How does a small helical protein hold on to a surface that mixes oily side chains with exposed backbone and a few charges? It has to cover the nonpolar groups without crowding them, and give the polar ones partners in place of water. Our target is a TlpA family protein disulfide reductase from Hymenobacter, and our binder has 63 residues. The structures and binding outcomes here are all computed, with no measurement behind them.

The target sequence: MKGSVGPAFMVKTYRGDSVSTAPMQGKAMVLFFWSATLDDAPAYSKKSDLASFAAMNALYRKYSQSVDFLGFPFDESATIRRHLQAHPLSFPQADDNKLSGNKHMALTQNTTPYVIFINTQGRVVKIMSGGLTTEKRTIQVYSPIIKACIENSPYSE

The starting binder: MTEEQKEFLKYLIEILKNSKSSTDKMLAYILIQAAFFQGIVDDEELKKEAEELLKEYEEEMKK

A model of the two together, with the target as the first chain:
């Protein structure tokens, strides 16, 4: 668990629990890339980011037996811990400092939240880039994608 | 591809080939797929190498 180990994830929750994820063992997966909202950000951005957190927690509560969720915060560990203390996520958070946050940003194109949905065979089904403003809208949009991942069915728009 | 994107893809390829961590290999597998899904993989040599590695990983996981 030391920060000097290689590129492996340091998995943490708001309680610091260690968990493993195992896609391709019959569970779909959702990867949630996020960044802490600055205190001076516009109110609508803060509200949108918190709505994304609420939606992800709700989806995790509903689907966690069929879907593994993993968060990828892009900030220093102290910033992440403070943010999660105020706004908990109930699924594991990877420590991406080992992979370099800038390299992850190259994939996400500096857009958060960025969500990758993976079916039980390990295949990417959908990527959602950018928030959807409200918890209700996010759940409405993400739920059918998650169901398609669980069922290994094509996702239709 | 930017140089940063190319460097990251090469890093993921190295992980998928050489890491002893099954978690790291699985993540590399997923992130390489995400790069293809977004259409950012445009270097033909890297594209071919990554496609072969994805296939090999999928076959290995069936066992």
């Amino acid at each position: 668990m030391k920060g000097s180990v290689g590129p492996a994830f340091m998995v943490k929750t708001y309680r610091g629990d260690s968990v493993s994820t195992a896609p391709m063992q019959g569970k779909a997966m959702v990867l949630f890339f996020w960044s802490a909202t600055l205190d001076d950000a516009p109110a609508y951005s803060k509200k949108s980011d918190l709505a994304s957190f609420a939606a992800m927690n709700a989806l995790y509560r509903k689907y966690s037996q069929s879907v593994d969720f993993l968060g990828f915060p892009f900030d220093e560990s102290a910033t992440i811990r403070r943010h999660l203390q105020a706004h908990p996520l109930s699924f594991p958070q990877a420590d991406d400092n080992k992979l370099s946050g800038n390299k992850h940003m190259a994939l996400t194109q500096n857009t958060t939240p960025y969500v990758i949905f993976i079916n039980t065979q390990g295949r990417v089904v959908k990527i959602m880039s950018g928030g959807l403003t409200t918890e209700k809208r996010t759940i409405q949009v993400y739920s059918p994608i998650i169901k398609a991942c669980i069922e290994n069915s094509p996702y239709s728009e | 591809m930017t140089e940063e994107q190319k460097e990251f893809l090469k890093y993921l390829i190295e992980i998928l080939k050489n890491s002893k961590s099954s978690t790291d290999k699985m993540l590399a597998y997923i992130l390489i797929q995400a790069a293809f899904f977004q259409g950012i993989v445009d270097d033909e040599e890297l594209k071919k190498e990554a496609e072969e590695l994805l296939k090999e990983y999928e076959e290995e996981m069936k066992k």

The binder's second helix makes most of the contacts, flanked by the first and third. Each variant is built on the best design so far, which we call the template.

We begin with A34->L and A35->S, which likely make a far looser binder. Both alanines sit on helix 2, and A34 grazes target L107, I116, V124 and I127. The variant has no reliable docked structure, so crowding by leucine is only a guess.

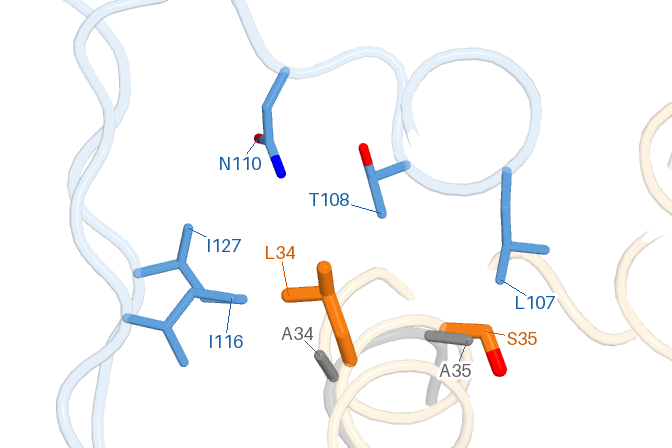
A34->L and A35->S near target L107, I116 and I127, with old side chains gray, new ones orange and target residues blue. Throughout, dashed lines are the polar contacts of just the one model drawn; the description keeps to bonds found in a majority of the models.

Upon E7->K, L27->Q and I30->Q, the complex is predicted to form far less readily. In the template, L27 rests against target F9 and F72, and I30 against target I118. No convincing complex emerges, plausibly because polar amides suit this greasy patch poorly, though the charge reversal may contribute.

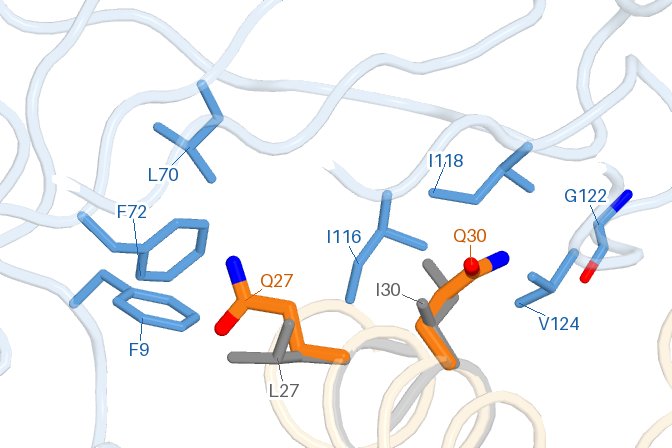
L27->Q and I30->Q laid onto the template's pose, near target F9, F72 and I118.

With F8->Y and L31->N, the binder ends up binding worse in the model. Tyrosine keeps phenylalanine's contacts with target K103 and L107, but asparagine hardly reaches L107, which leucine covered. The binder shifts, and its Q38 loses a hydrogen bond to target Y114.

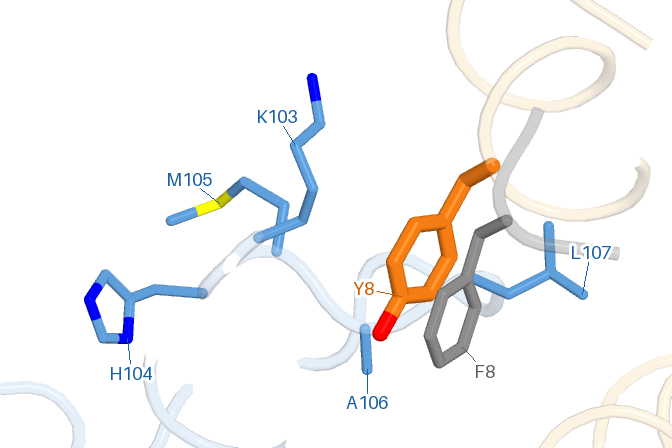
F8->Y beside target K103 and L107.

Three changes on helix 2, M26->K, A34->I and F37->L, greatly weaken predicted binding. The template's M26 touches target P23, and its F37 lies along the target strand from V124 to I127. Without a dependable pose, we cannot separate the new charge, the added bulk and the lost ring.

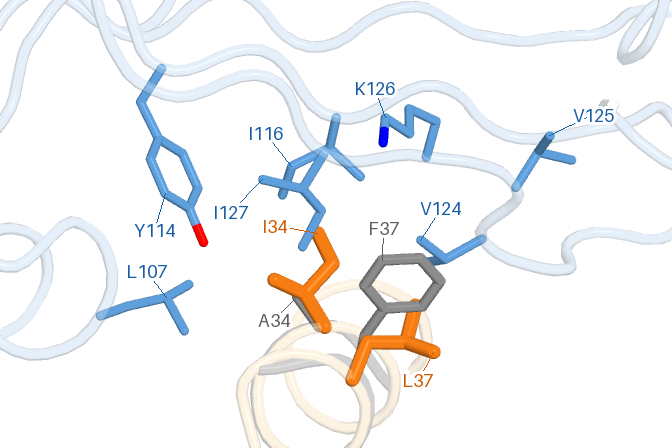
F37->L and A34->I laid onto the template's pose, near target I116 and V124 to I127.

In the presence of Q5->E and Y57->S, computed binding appears diminished. Glutamine hydrogen-bonds to the backbone of target A106, whereas glutamate, which lacks the amide donor, finds no lasting partner. Serine gives up a faint touch on target M24, and the binder moves.

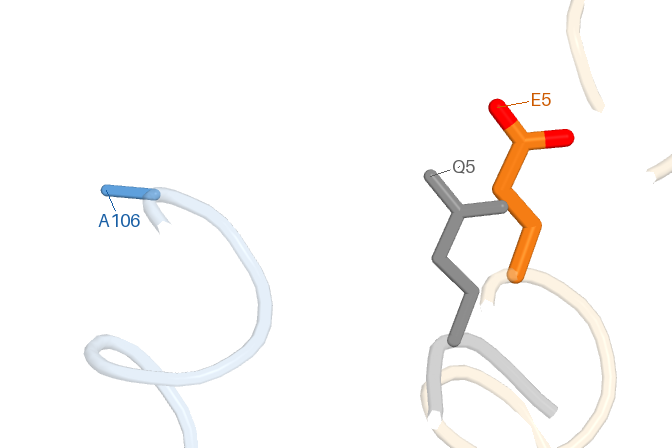
Q5->E beside target A106.

T23->S and F36->L likely make a tighter binder. Threonine only brushes target F9, while the smaller serine hydrogen-bonds to the backbone of target M10. Binder M26 also gains contact with target M24. Position 36 stays off the target, so serine is the more visible explanation, though it is not tested alone. This becomes the template.

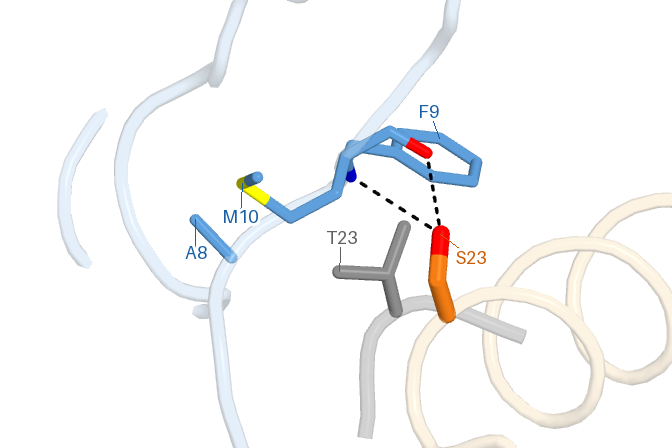
T23->S beside target A8, F9 and M10.

Upon L31->I and K62->N, the modelled complex forms less readily. Branching close to the backbone gives isoleucine a different shape, and it meets target H104 where leucine met L107. Binder Q38 trades target Y114 for N110, while the new N62 scarcely touches the target.

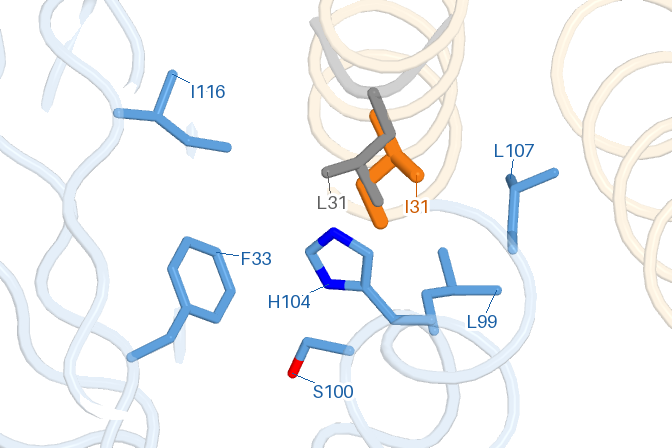
L31->I near target H104 and L107.

As for S22->R, Y29->N and Q33->G, the binder is expected to bind far worse. Arginine keeps serine's contact with target P7, but asparagine loses tyrosine's hold on target M24. Glycine removes the amide that hydrogen-bonds to the backbone of target G122 and V124, and probably destabilizes the helix too.

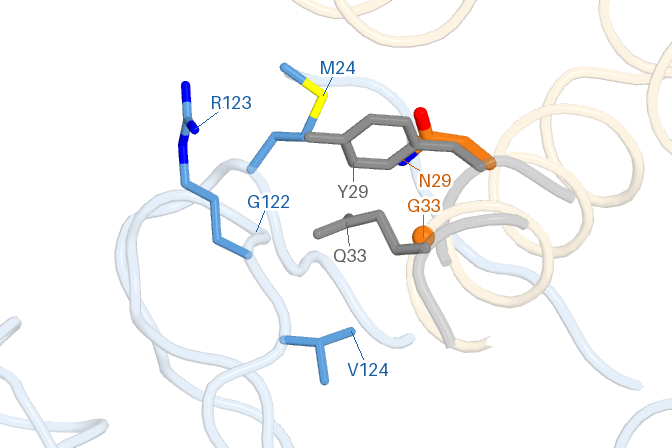
Q33->G and Y29->N near target M24, G122 and V124.

Along that same target strand, Q33->S and F37->M weaken predicted binding. Serine still touches target V124 but seems too short for the backbone hydrogen bonds. Methionine keeps much of the ring's footprint while losing target K126.

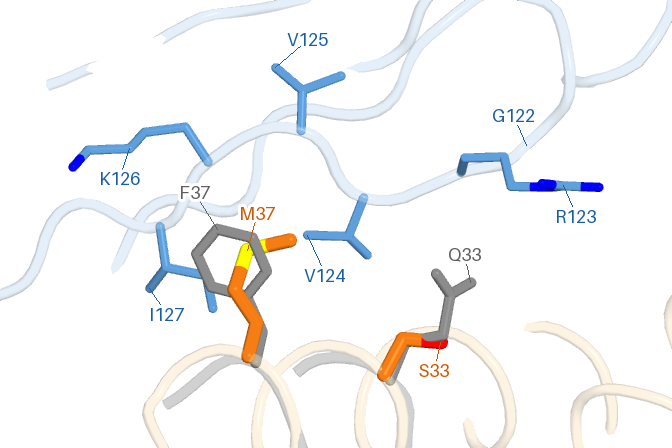
F37->M and Q33->S along target G122 to I127.

With E4->L, M26->Y and A35->I, binding appears diminished in the prediction. L4 settles against target N102 and A106, Y26 adds target P7 and F9, and I35 remains marginal. Yet binder Y29 leaves target M24, and I30 leaves target L31 and I116. Gains at the edge may be costing contacts in the centre.

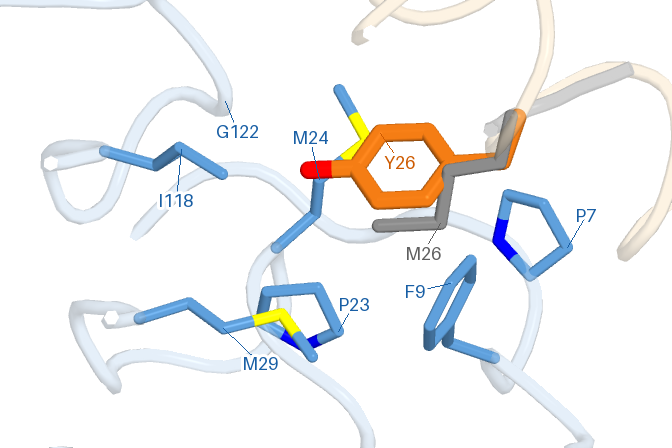
M26->Y among target P7, F9 and M24.

S23->A and A34->Q likely make a much looser binder. Alanine lacks the hydroxyl that bonds to target M10, and glutamine puts a long polar chain where a methyl group faced target Y114, I116, V124 and I127. No trustworthy pose results, and once again a larger residue at 34 accompanies a large loss.

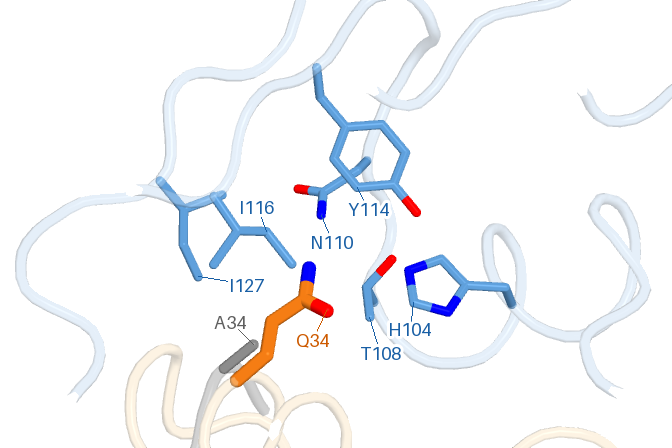
A34->Q near target Y114, I116 and I127.

Upon S22->P, M26->F and Q38->N, the complex is predicted to form about as readily. Proline meets target F9 in place of P7, and phenylalanine moves from target M24 to F9, P23 and M29. The shorter N38 bonds to the backbone of target T108, giving up glutamine's bonds to L107 and Y114. Gains and losses may cancel, and we keep the template.

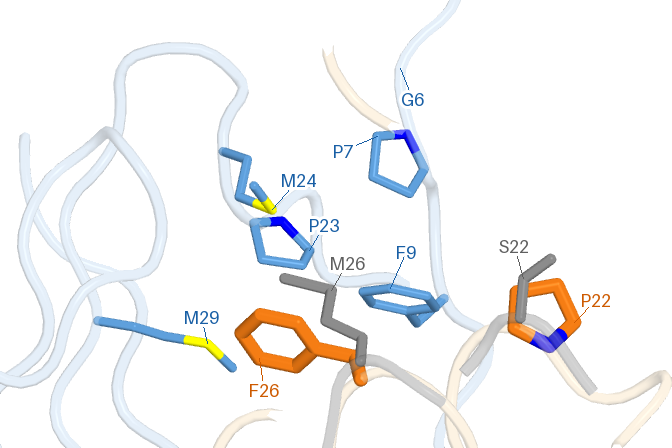
M26->F and S22->P near target P7, F9, P23 and M29.

With F8->L and Y29->F, the modelled binder binds about as well as before. Leucine keeps target K103 and L107 and adds A106, but drops L99 and H104. F29 leaves target M24 and only skims G122 and R123. A ring at position 8 seems dispensable, and the template stands.

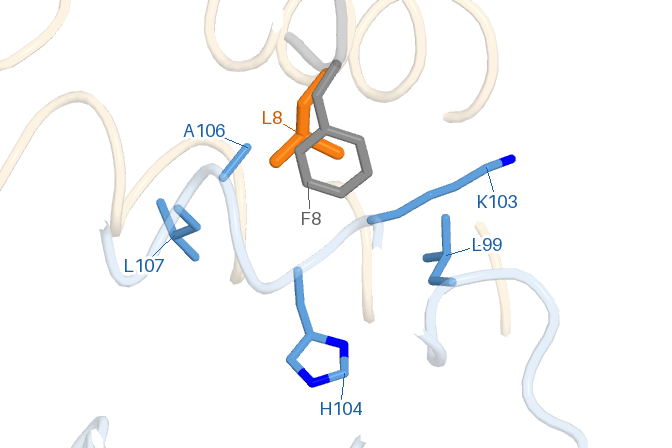
F8->L near target K103, A106 and L107.

Across helices 2 and 3, M26->R, F37->P and E58->D sharply weaken computed binding. No credible pose is found. Arginine brings charge to a nonpolar patch, proline removes the ring and a helical hydrogen bond, and aspartate shortens the side chain that pairs with target R123. Any of these could be responsible.

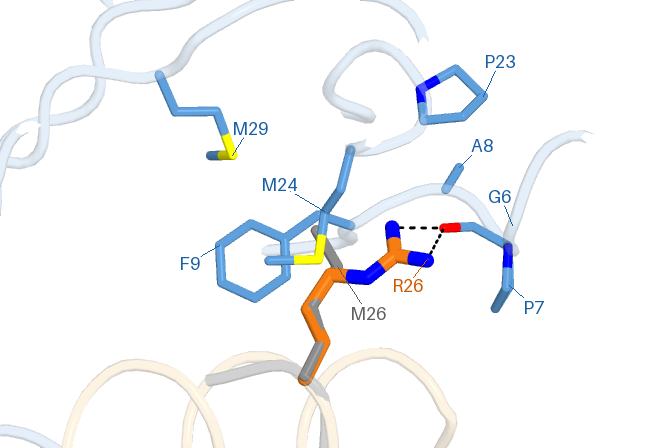
M26->R near target F9, P23 and M24.

In the presence of F8->I and E58->Q, predicted binding appears enhanced. Isoleucine goes from the ring's broader footprint to target K103, A106 and L107, and binder Q5 now hydrogen-bonds to the backbone of L107. Q58 exchanges the salt bridge with target R123 for a bond to the backbone of target Q121, so that charge pair looks replaceable. Both changes enter the template.

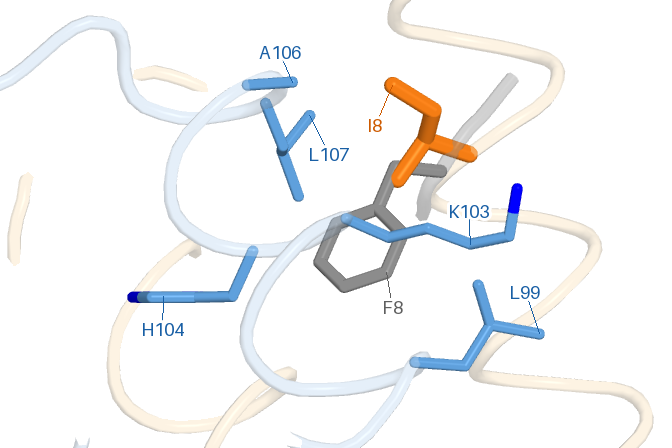
F8->I near target K103, A106 and L107.

A34->Y and Q58->G likely make a far looser binder. Tyrosine does reach target T108 and I127, but the binder shifts, S23 loses target M10, and M26 loses target P7 and P23. Glycine also forfeits the bond to target Q121. I infer that the ring displaces helix 2.

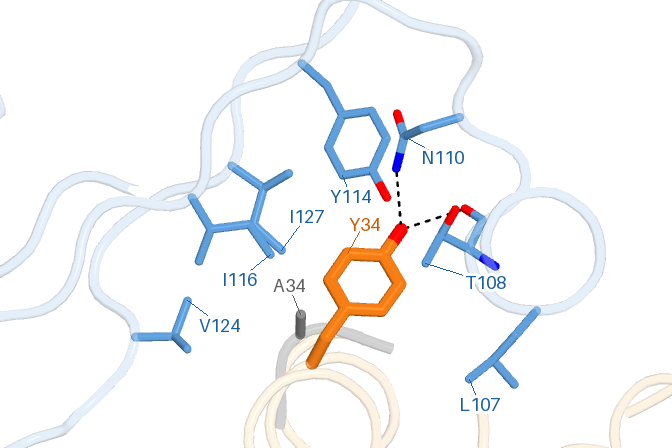
A34->Y near target T108, Y114 and I127.

Upon F37->M and Q58->P, the computed complex forms less readily. Methionine touches the same target residues as phenylalanine, so its contacts do not explain the loss. Proline gives up the bond to target Q121 and may distort helix 3.

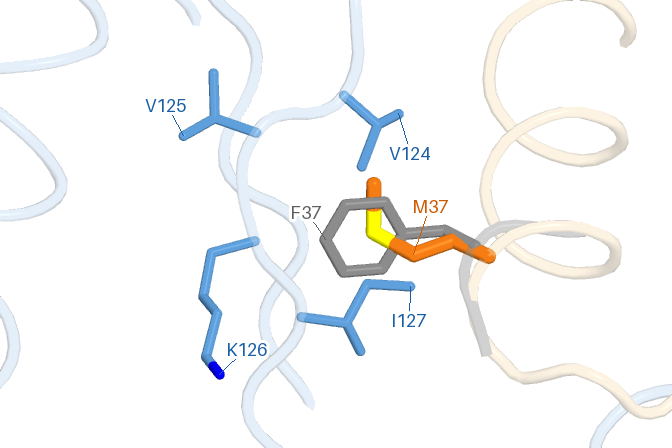
F37->M along target V124 to I127.

As for I8->D, M26->W and A28->M, the binder ends up binding better in the model. Aspartate gives up target A106 and L107 but forms a salt bridge with K103. Tryptophan keeps target F9 and P23 and swaps P7 for M29 and L31, suggesting a good fit to this nonpolar patch. M28 reaches target S100, where alanine had no stable contact. The gain comes even though binder D24 now lies near the like-charged target D96, and no single change can claim it. All three are kept.

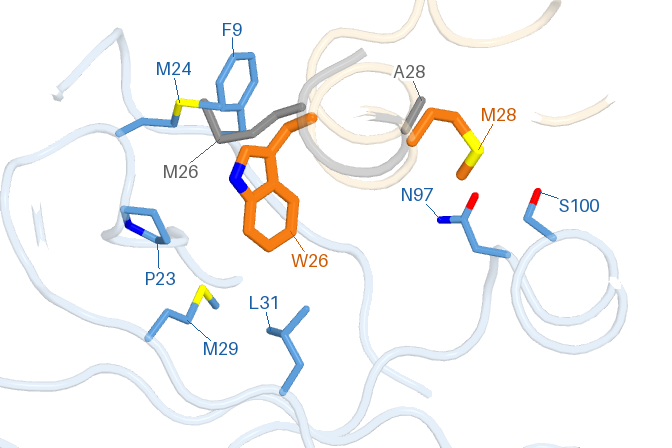
M26->W and A28->M near target F9, P23, M29, L31 and S100.

That is our best design, predicted to bind far better than the start, with a confidently modelled interface. It carries F8->D, T23->S, M26->W, A28->M, F36->L and E58->Q.

Its sequence: MTEEQKEDLKYLIEILKNSKSSSDKWLMYILIQAALFQGIVDDEELKKEAEELLKEYQEEMKK

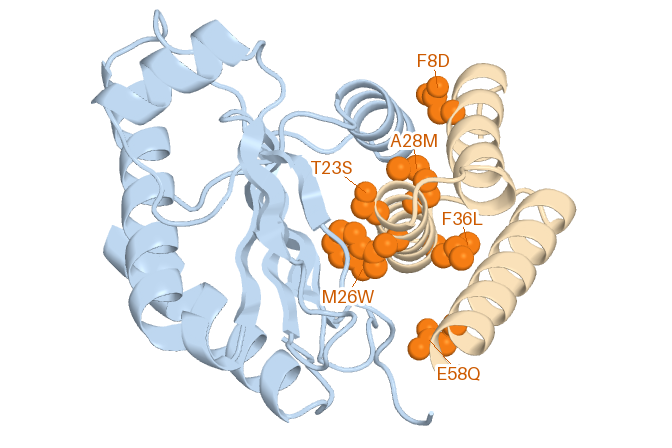
The whole final complex, with the target pale blue, the binder pale orange and side chains that differ from the start as orange spheres.

So what does this target want? Remembering that the changes always come in groups, the predictions favor a nonpolar face on binder helix 2: tryptophan at 26 against target F9, P23 and M29, L27 against F72, I30 against I116 and I118, L31 against H104, and F37 along V124 to I127. Binder position 34 is best left as alanine, since every larger residue tried accompanies a large loss.

Around that core, they favor glutamines at binder positions 5, 33 and 58 to bond with the target's backbone, and Q38 to reach target N110 and Y114. Serine at 23 and methionine at 28 belong to improved variants, and position 8 accepts either an aliphatic side chain or an acid facing target K103. They disfavor positive charge at 26, polar residues at 27, 30 and 31, a shortened 33, and glycine or proline at the helical contacts 33, 37 and 58.